Minibinder variants against a bacterial lectin

The target was a bacterial lectin with the sequence: MALTVIRTARPSPAWQESYVRVKKGQRLVIDGEGAWSPDLQNRTGWCGADGLPKTPGSNDYLLPGTNIGALIAKIGNTVFAVGSRYDNPAPDDGVIFLAMNESPHNNNQAGSLLAQIIIFDDK

The starting minibinder was: DNLLLGRAVGRMIRHIAEGLEYSKERVRAASLKLVEIFLEVRTPEELKARIDEIVEIFPEELRERYREAMLRDVEEAVREAEEERQ

Predicted starting complex, target first:
Amino acid sequence: MALTVIRTARPSPAWQESYVRVKKGQRLVIDGEGAWSPDLQNRTGWCGADGLPKTPGSNDYLLPGTNIGALIAKIGNTVFAVGSRYDNPAPDDGVIFLAMNESPHNNNQAGSLLAQIIIFDDK
Amino acid sequence: DNLLLGRAVGRMIRHIAEGLEYSKERVRAASLKLVEIFLEVRTPEELKARIDEIVEIFPEELRERYREAMLRDVEEAVREAEEERQ
């Protein structure tokens, strides 16, 4: 059995609650469609859920080393990259939060993604 | 100009995500088309002229509603840019 929900992900470093809970180890699928920009000043800065290619965020970003603008998630104490598709066991227990991999000090974002979250029963 | 058009596109993409939320394929298609259009146009008038290319991806019953919404997005971005120049 699987639970499927659809959520809008805003282009924000503020964690956005999905109101979907998961247990560590449950198969979790998250995919993102749409377009957003981490930098409106940059005409070519529009990207999908994978973020800006080969443009890793510094330590000032929510998930350092992951591309700027990528769709990311947090469950419990674990932050991880989603991109256009995540299909792995949930890395932690808790409610799923979504964000753009972005610096909390930036405010020049635009656009939106549509995230589909699918959670499978273990047994 | 660039910031103006980007703000408009950002608002339009939010409408795409909201209006097509039950069709991942349509969200992908409309969003990609809009970004392509954004890279091609230089003026708000050119962007407005391309809105129908996006709206035709929507189900017929939603087209007029979202055409009007996207026209408003461009007009609001123009108004904001004019106010910022003062």

All structures here were modeled, and every binding outcome is a prediction drawn from the modeled interface, not a measurement.

The first candidate carried R28Y in the binder's second helix, where the arginine lay against the target's E33 and formed a salt bridge with it. Predicted affinity fell relative to the start. The tyrosine only grazed E33, and the lost charge pairing was the likely cost.

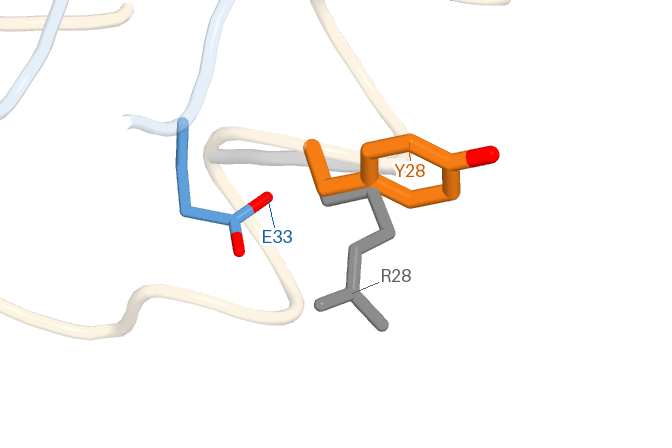
R28Y beside target E33, with the old side chain in gray, the new one in orange and the target in blue. Each close-up shows one of several predicted models, with close polar atoms joined by dashes; the description keeps to bonds found in a majority of the models.

V27Y changed the neighboring valine, which rested on the target's E33 and L114. The calculation disfavored it. The tyrosine kept both contacts, reached the target's G34 and L113, and hydrogen-bonded to the backbone of its S112. The added contacts did not explain the decline, though fitting the ring may have caused strain.

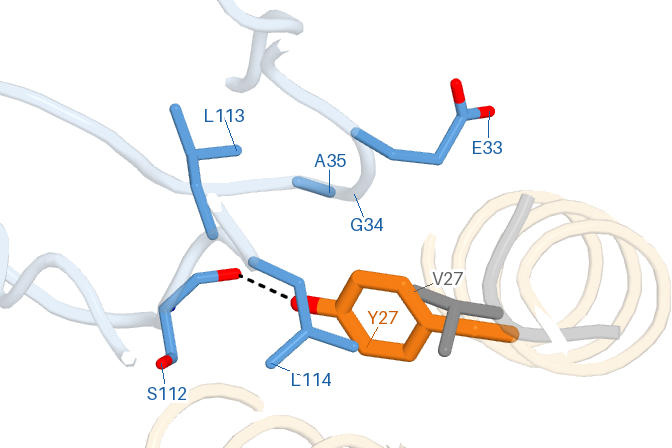
V27Y with target E33, G34, A35, S112, L113 and L114.

V27R replaced the same valine, over the target's E33 and L114, with arginine. Predicted affinity fell steeply, and the binder could no longer be placed reliably. Despite the nearby glutamate, a long, charged side chain apparently suited this partly hydrophobic spot poorly.

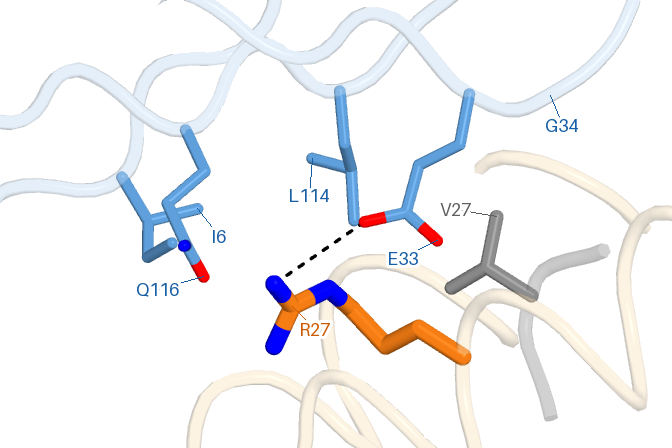
V27R with target I6, E33, G34, L114 and Q116.

K24E/V27S changed that valine together with a lysine on the same helix that formed a salt bridge to the target's D31. The pair was strongly disfavored by the calculation and gave no trustworthy binding mode. Glutamate might have repelled D31, and serine offered less nonpolar surface, but their effects could not be separated.

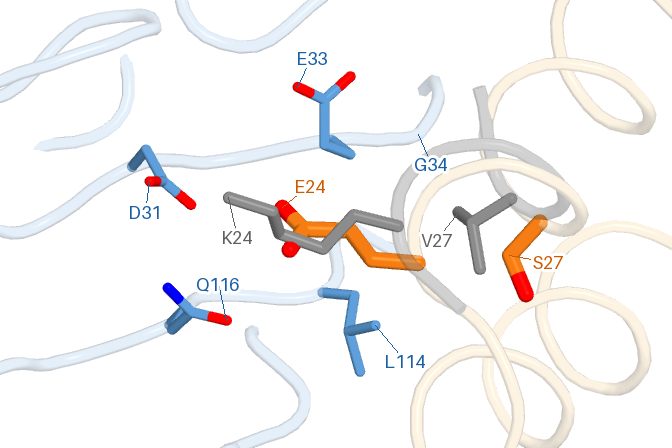
K24E/V27S laid onto the earlier design's pose, with target D31, E33, G34, L114 and Q116.

G6Y/I13T lay in the first helix. The glycine skimmed the target's L40 and W46, while the isoleucine nestled against its A35, W46, G111 and S112. A large fall in predicted affinity followed, and the modeled placement became uncertain. Crowding by tyrosine, poorer packing by threonine, or both could have been responsible.

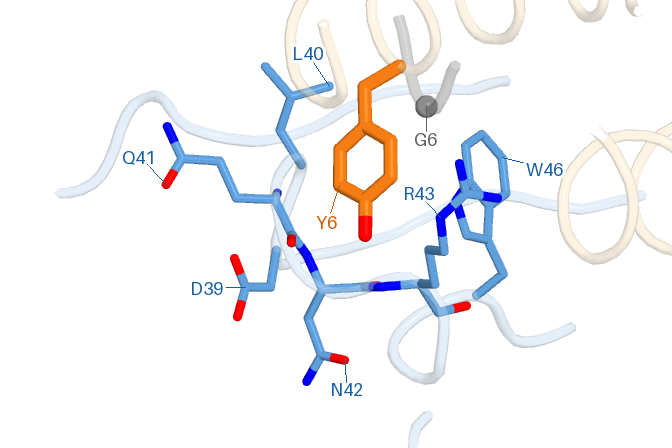
G6Y with target D39, L40, Q41, N42, R43 and W46.

G6I altered only the glycine beside the target's L40 and W46. The calculation disfavored it heavily and found no dependable pose. Since isoleucine is chemically suited to those neighbors, the likelier problem was a lack of room between helix and target.

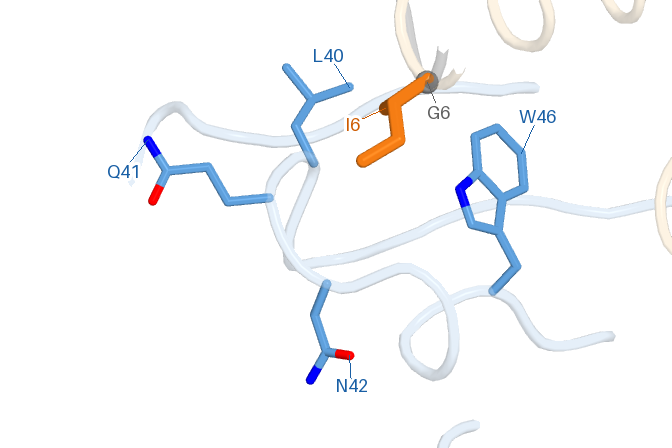
G6I with target L40, Q41, N42 and W46.

S31T/L39A changed two second-helix residues, which sat against the target's G34 and R43, respectively. Predicted affinity fell sharply. The threonine touched the target's A35 as well as G34, but the alanine scarcely reached R43. The binder's N2 and L3 gained contact with target Q41, while its N2 and V35 lost their packing against target R43 and W46, respectively. This suggested a shifted binder, which either substitution could have caused.

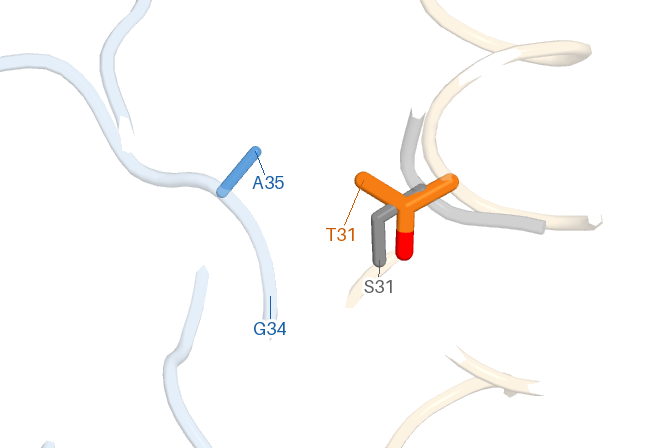
S31T with target G34 and A35.

R14E reversed the charge of a first-helix residue that only brushed the target's G111 and S112. Predicted affinity rose, and this candidate replaced the start as the running best. The glutamate formed a salt bridge with the target's R10, so it probably turned an unfavorable pairing of positive charges into an attraction.

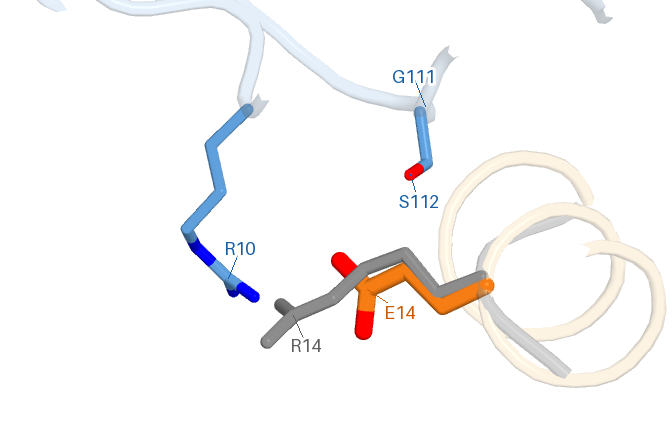
R14E with target R10, G111 and S112.

On that background, L3R/S31F replaced a first-helix leucine lying against the target's L40 and the serine against its G34. The calculation strongly disfavored the result, leaving its contacts unresolved. Arginine may have spoiled a hydrophobic contact, or phenylalanine may have been too large so near the target's backbone.

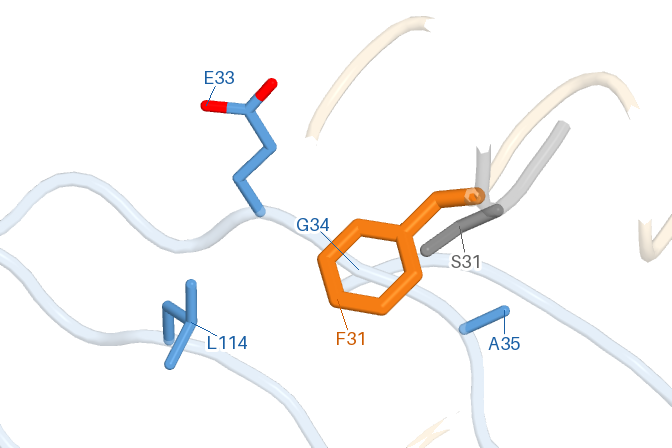
S31F with target E33, G34, A35 and L114.

Next came N2E/E21R. The asparagine, early in the first helix, touched and hydrogen-bonded to the target's R43, and the glutamate, in the loop after that helix, leaned on the target's L114. The pair was favored by the calculation and carried forward. The new E2 formed a salt bridge with R43 and contacted target Q41, while R21 kept the L114 contact and hydrogen-bonded to the backbone of target I6. Either new interaction could have supplied the gain.

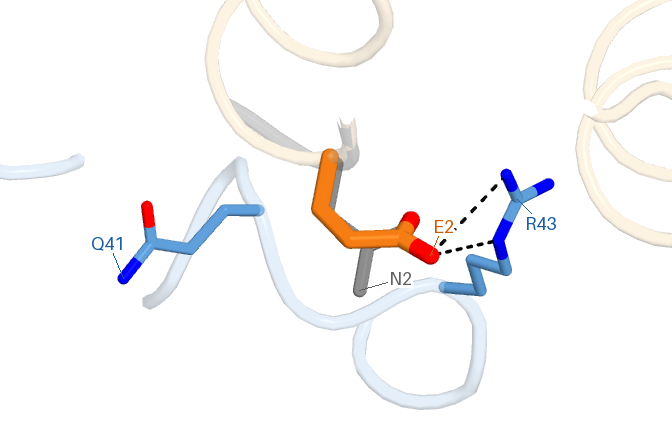
N2E with target Q41 and R43.

L5P replaced a first-helix leucine that had only marginal contact with the target's R43. Predicted affinity fell. The proline made no consistent contact, and the binder's E2 lost its hold on target Q41 and R43, salt bridge included. Proline lacks the backbone amide hydrogen that a helix uses, so it plausibly disturbed the turn that positioned E2.

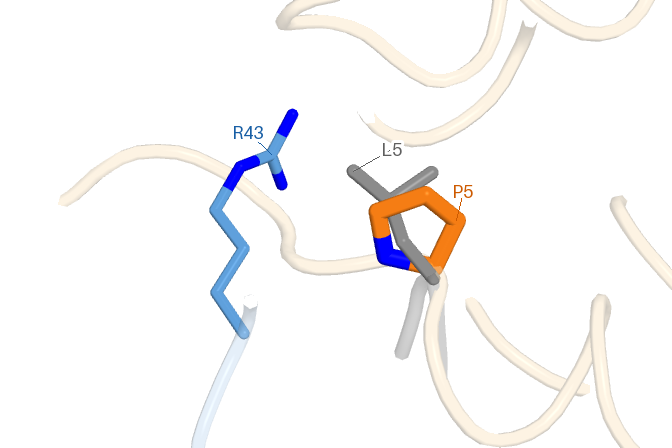
L5P with target R43.

E2D/G6A shortened the acid paired with the target's R43 and added a methyl group to the glycine near its L40, W46 and A110. Predicted affinity was essentially unchanged, and the running best stayed. Aspartate preserved the salt bridge and alanine settled against L40, while the binder's R21 lost its packing with target L114. Position 6 seemed to have room for a methyl group, although offsetting effects were possible.

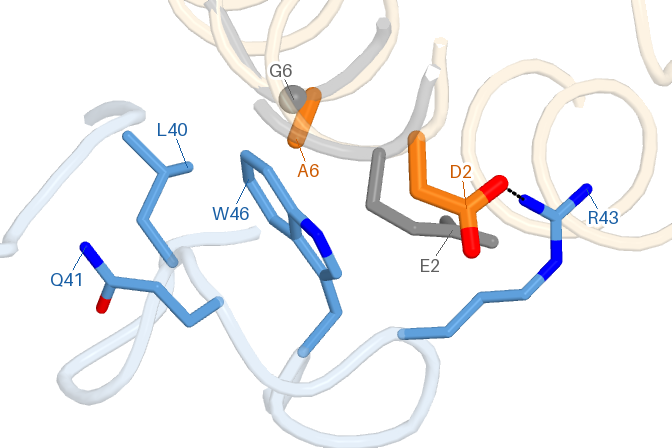
E2D/G6A with target L40, Q41, R43 and W46.

V9K/V27L exchanged two valines, one in the first helix against the target's W46 and the other over its E33 and L114. Predicted affinity fell a long way, and no reliable arrangement of the complex emerged. Burying a charge against tryptophan could have been costly, as could leucine's extra bulk, but the pair did not show which mattered.

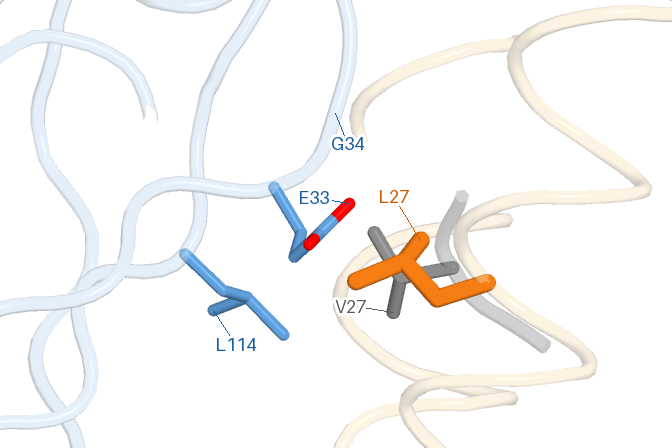
V27L with target E33, G34 and L114.

A17V/L34A combined changes to a first-helix alanine, just within reach of the target's S112 and L114, and a second-helix leucine with no persistent target contact. The calculation favored this candidate, making it the running best. The valine packed against the target's S112, L113 and L114, while A34 stayed off the interface. Elsewhere, the binder's K24 reached target Q116 and its L39 gained a backbone hydrogen bond to target R43, though its E2 and R21 no longer packed against target Q41 and L114, respectively. Valine filling a gap was an attractive explanation, but an indirect effect of L34A could not be excluded.

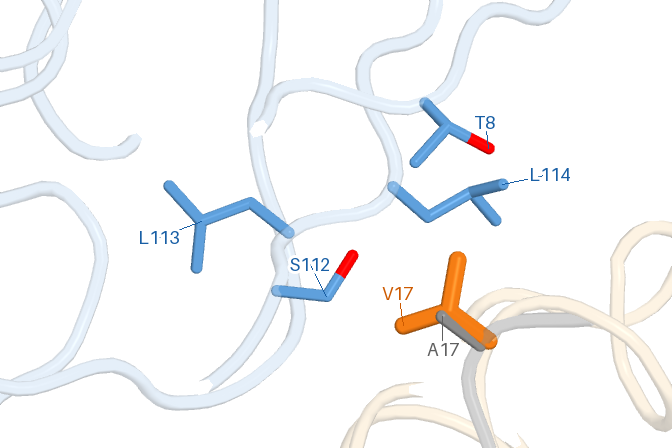
A17V with target T8, S112, L113 and L114.

I13H/E14S replaced the isoleucine seated on the target's A35, W46, G111 and S112, along with the glutamate, which in this model only skirted G111 and S112. Predicted affinity fell. Histidine kept the isoleucine's partners except S112, which serine barely reached. The binder's R7 and V17 picked up target L40 and T8, respectively, while its K24 lost target Q116. A more polar residue at position 13 or the missing charge at 14 could have accounted for the decline.

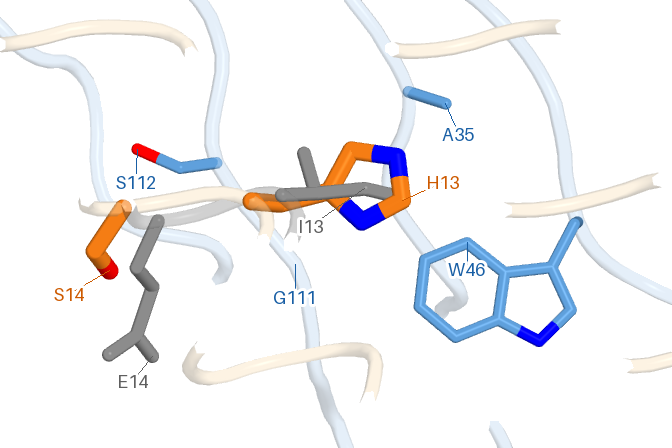
I13H/E14S with target A35, W46, G111 and S112.

G10S/K24S changed a first-helix glycine lightly touching the target's W46, A110 and G111, and the lysine that paired with its D31 and lay along E33 and Q116. This candidate was heavily disfavored by the calculation. S10 hydrogen-bonded to the backbone of target G111, but S24 made no lasting contact. The binder's E14 and R21 gained contacts, whereas its E2 and L3 came away from target R43 and L40. Losing the salt bridges to D31 and R43 probably outweighed the additions.

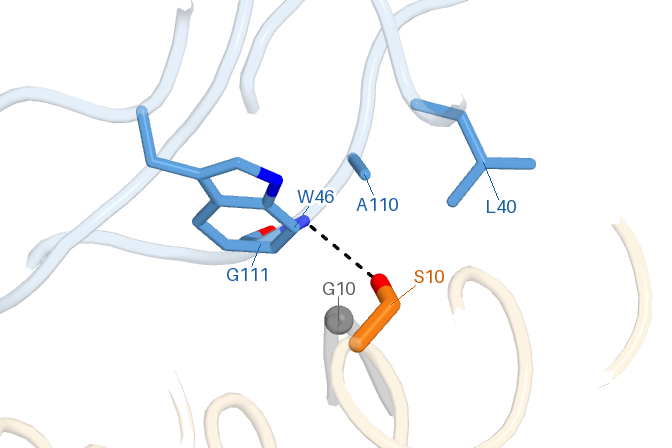
G10S with target L40, W46, A110 and G111.

E2D/R21M again shortened the acid facing the target's R43, and replaced the loop arginine, by then only in slight contact with target I6 and L114. The calculation showed no real preference, so neither substitution was kept. Aspartate maintained the salt bridge and methionine remained as peripheral as arginine, which likely explained the tie.

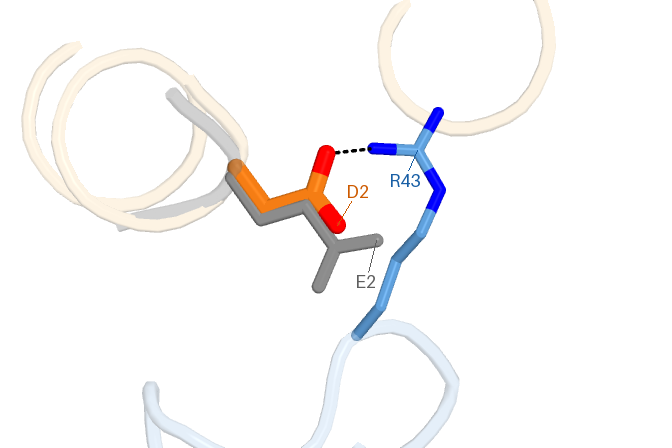
E2D with target R43.

The best design overall carried N2E/R14E/A17V/E21R/L34A, and its predicted affinity was far above that of the start. Its sequence was: DELLLGRAVGRMIEHIVEGLRYSKERVRAASLKAVEIFLEVRTPEELKARIDEIVEIFPEELRERYREAMLRDVEEAVREAEEERQ

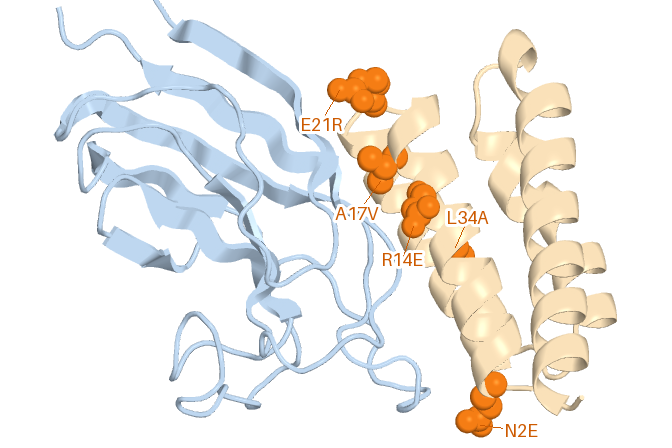
The final complex, with the target in pale blue, the binder in pale orange and the side chains that differ from the start as orange spheres.

Taken together, the predictions favored a closely fitted, nonpolar center. Binder L3 met target L40, binder V9, I13, V35 and F38 gathered around target W46, and binder V17 and V27 covered target L114. Around this they favored complementary charges: either acid at binder position 2 for target R43, lysine at 24 for target D31, arginine at 28 near target E33, and glutamate at 14 near target R10, although the last two salt bridges were absent from the final model. The backbones of binder F38, L39 and V41 also hydrogen-bonded to target R43.

The calculation preferred small residues where the helices ran close to the target, namely glycine or alanine at binder position 6 and, judging only from paired substitutions, glycine at 10 and serine at 31. It disfavored bulk at 6, proline at 5 and every candidate that replaced V27, as well as the pairs that put charged or polar side chains at 3, 9 or 13.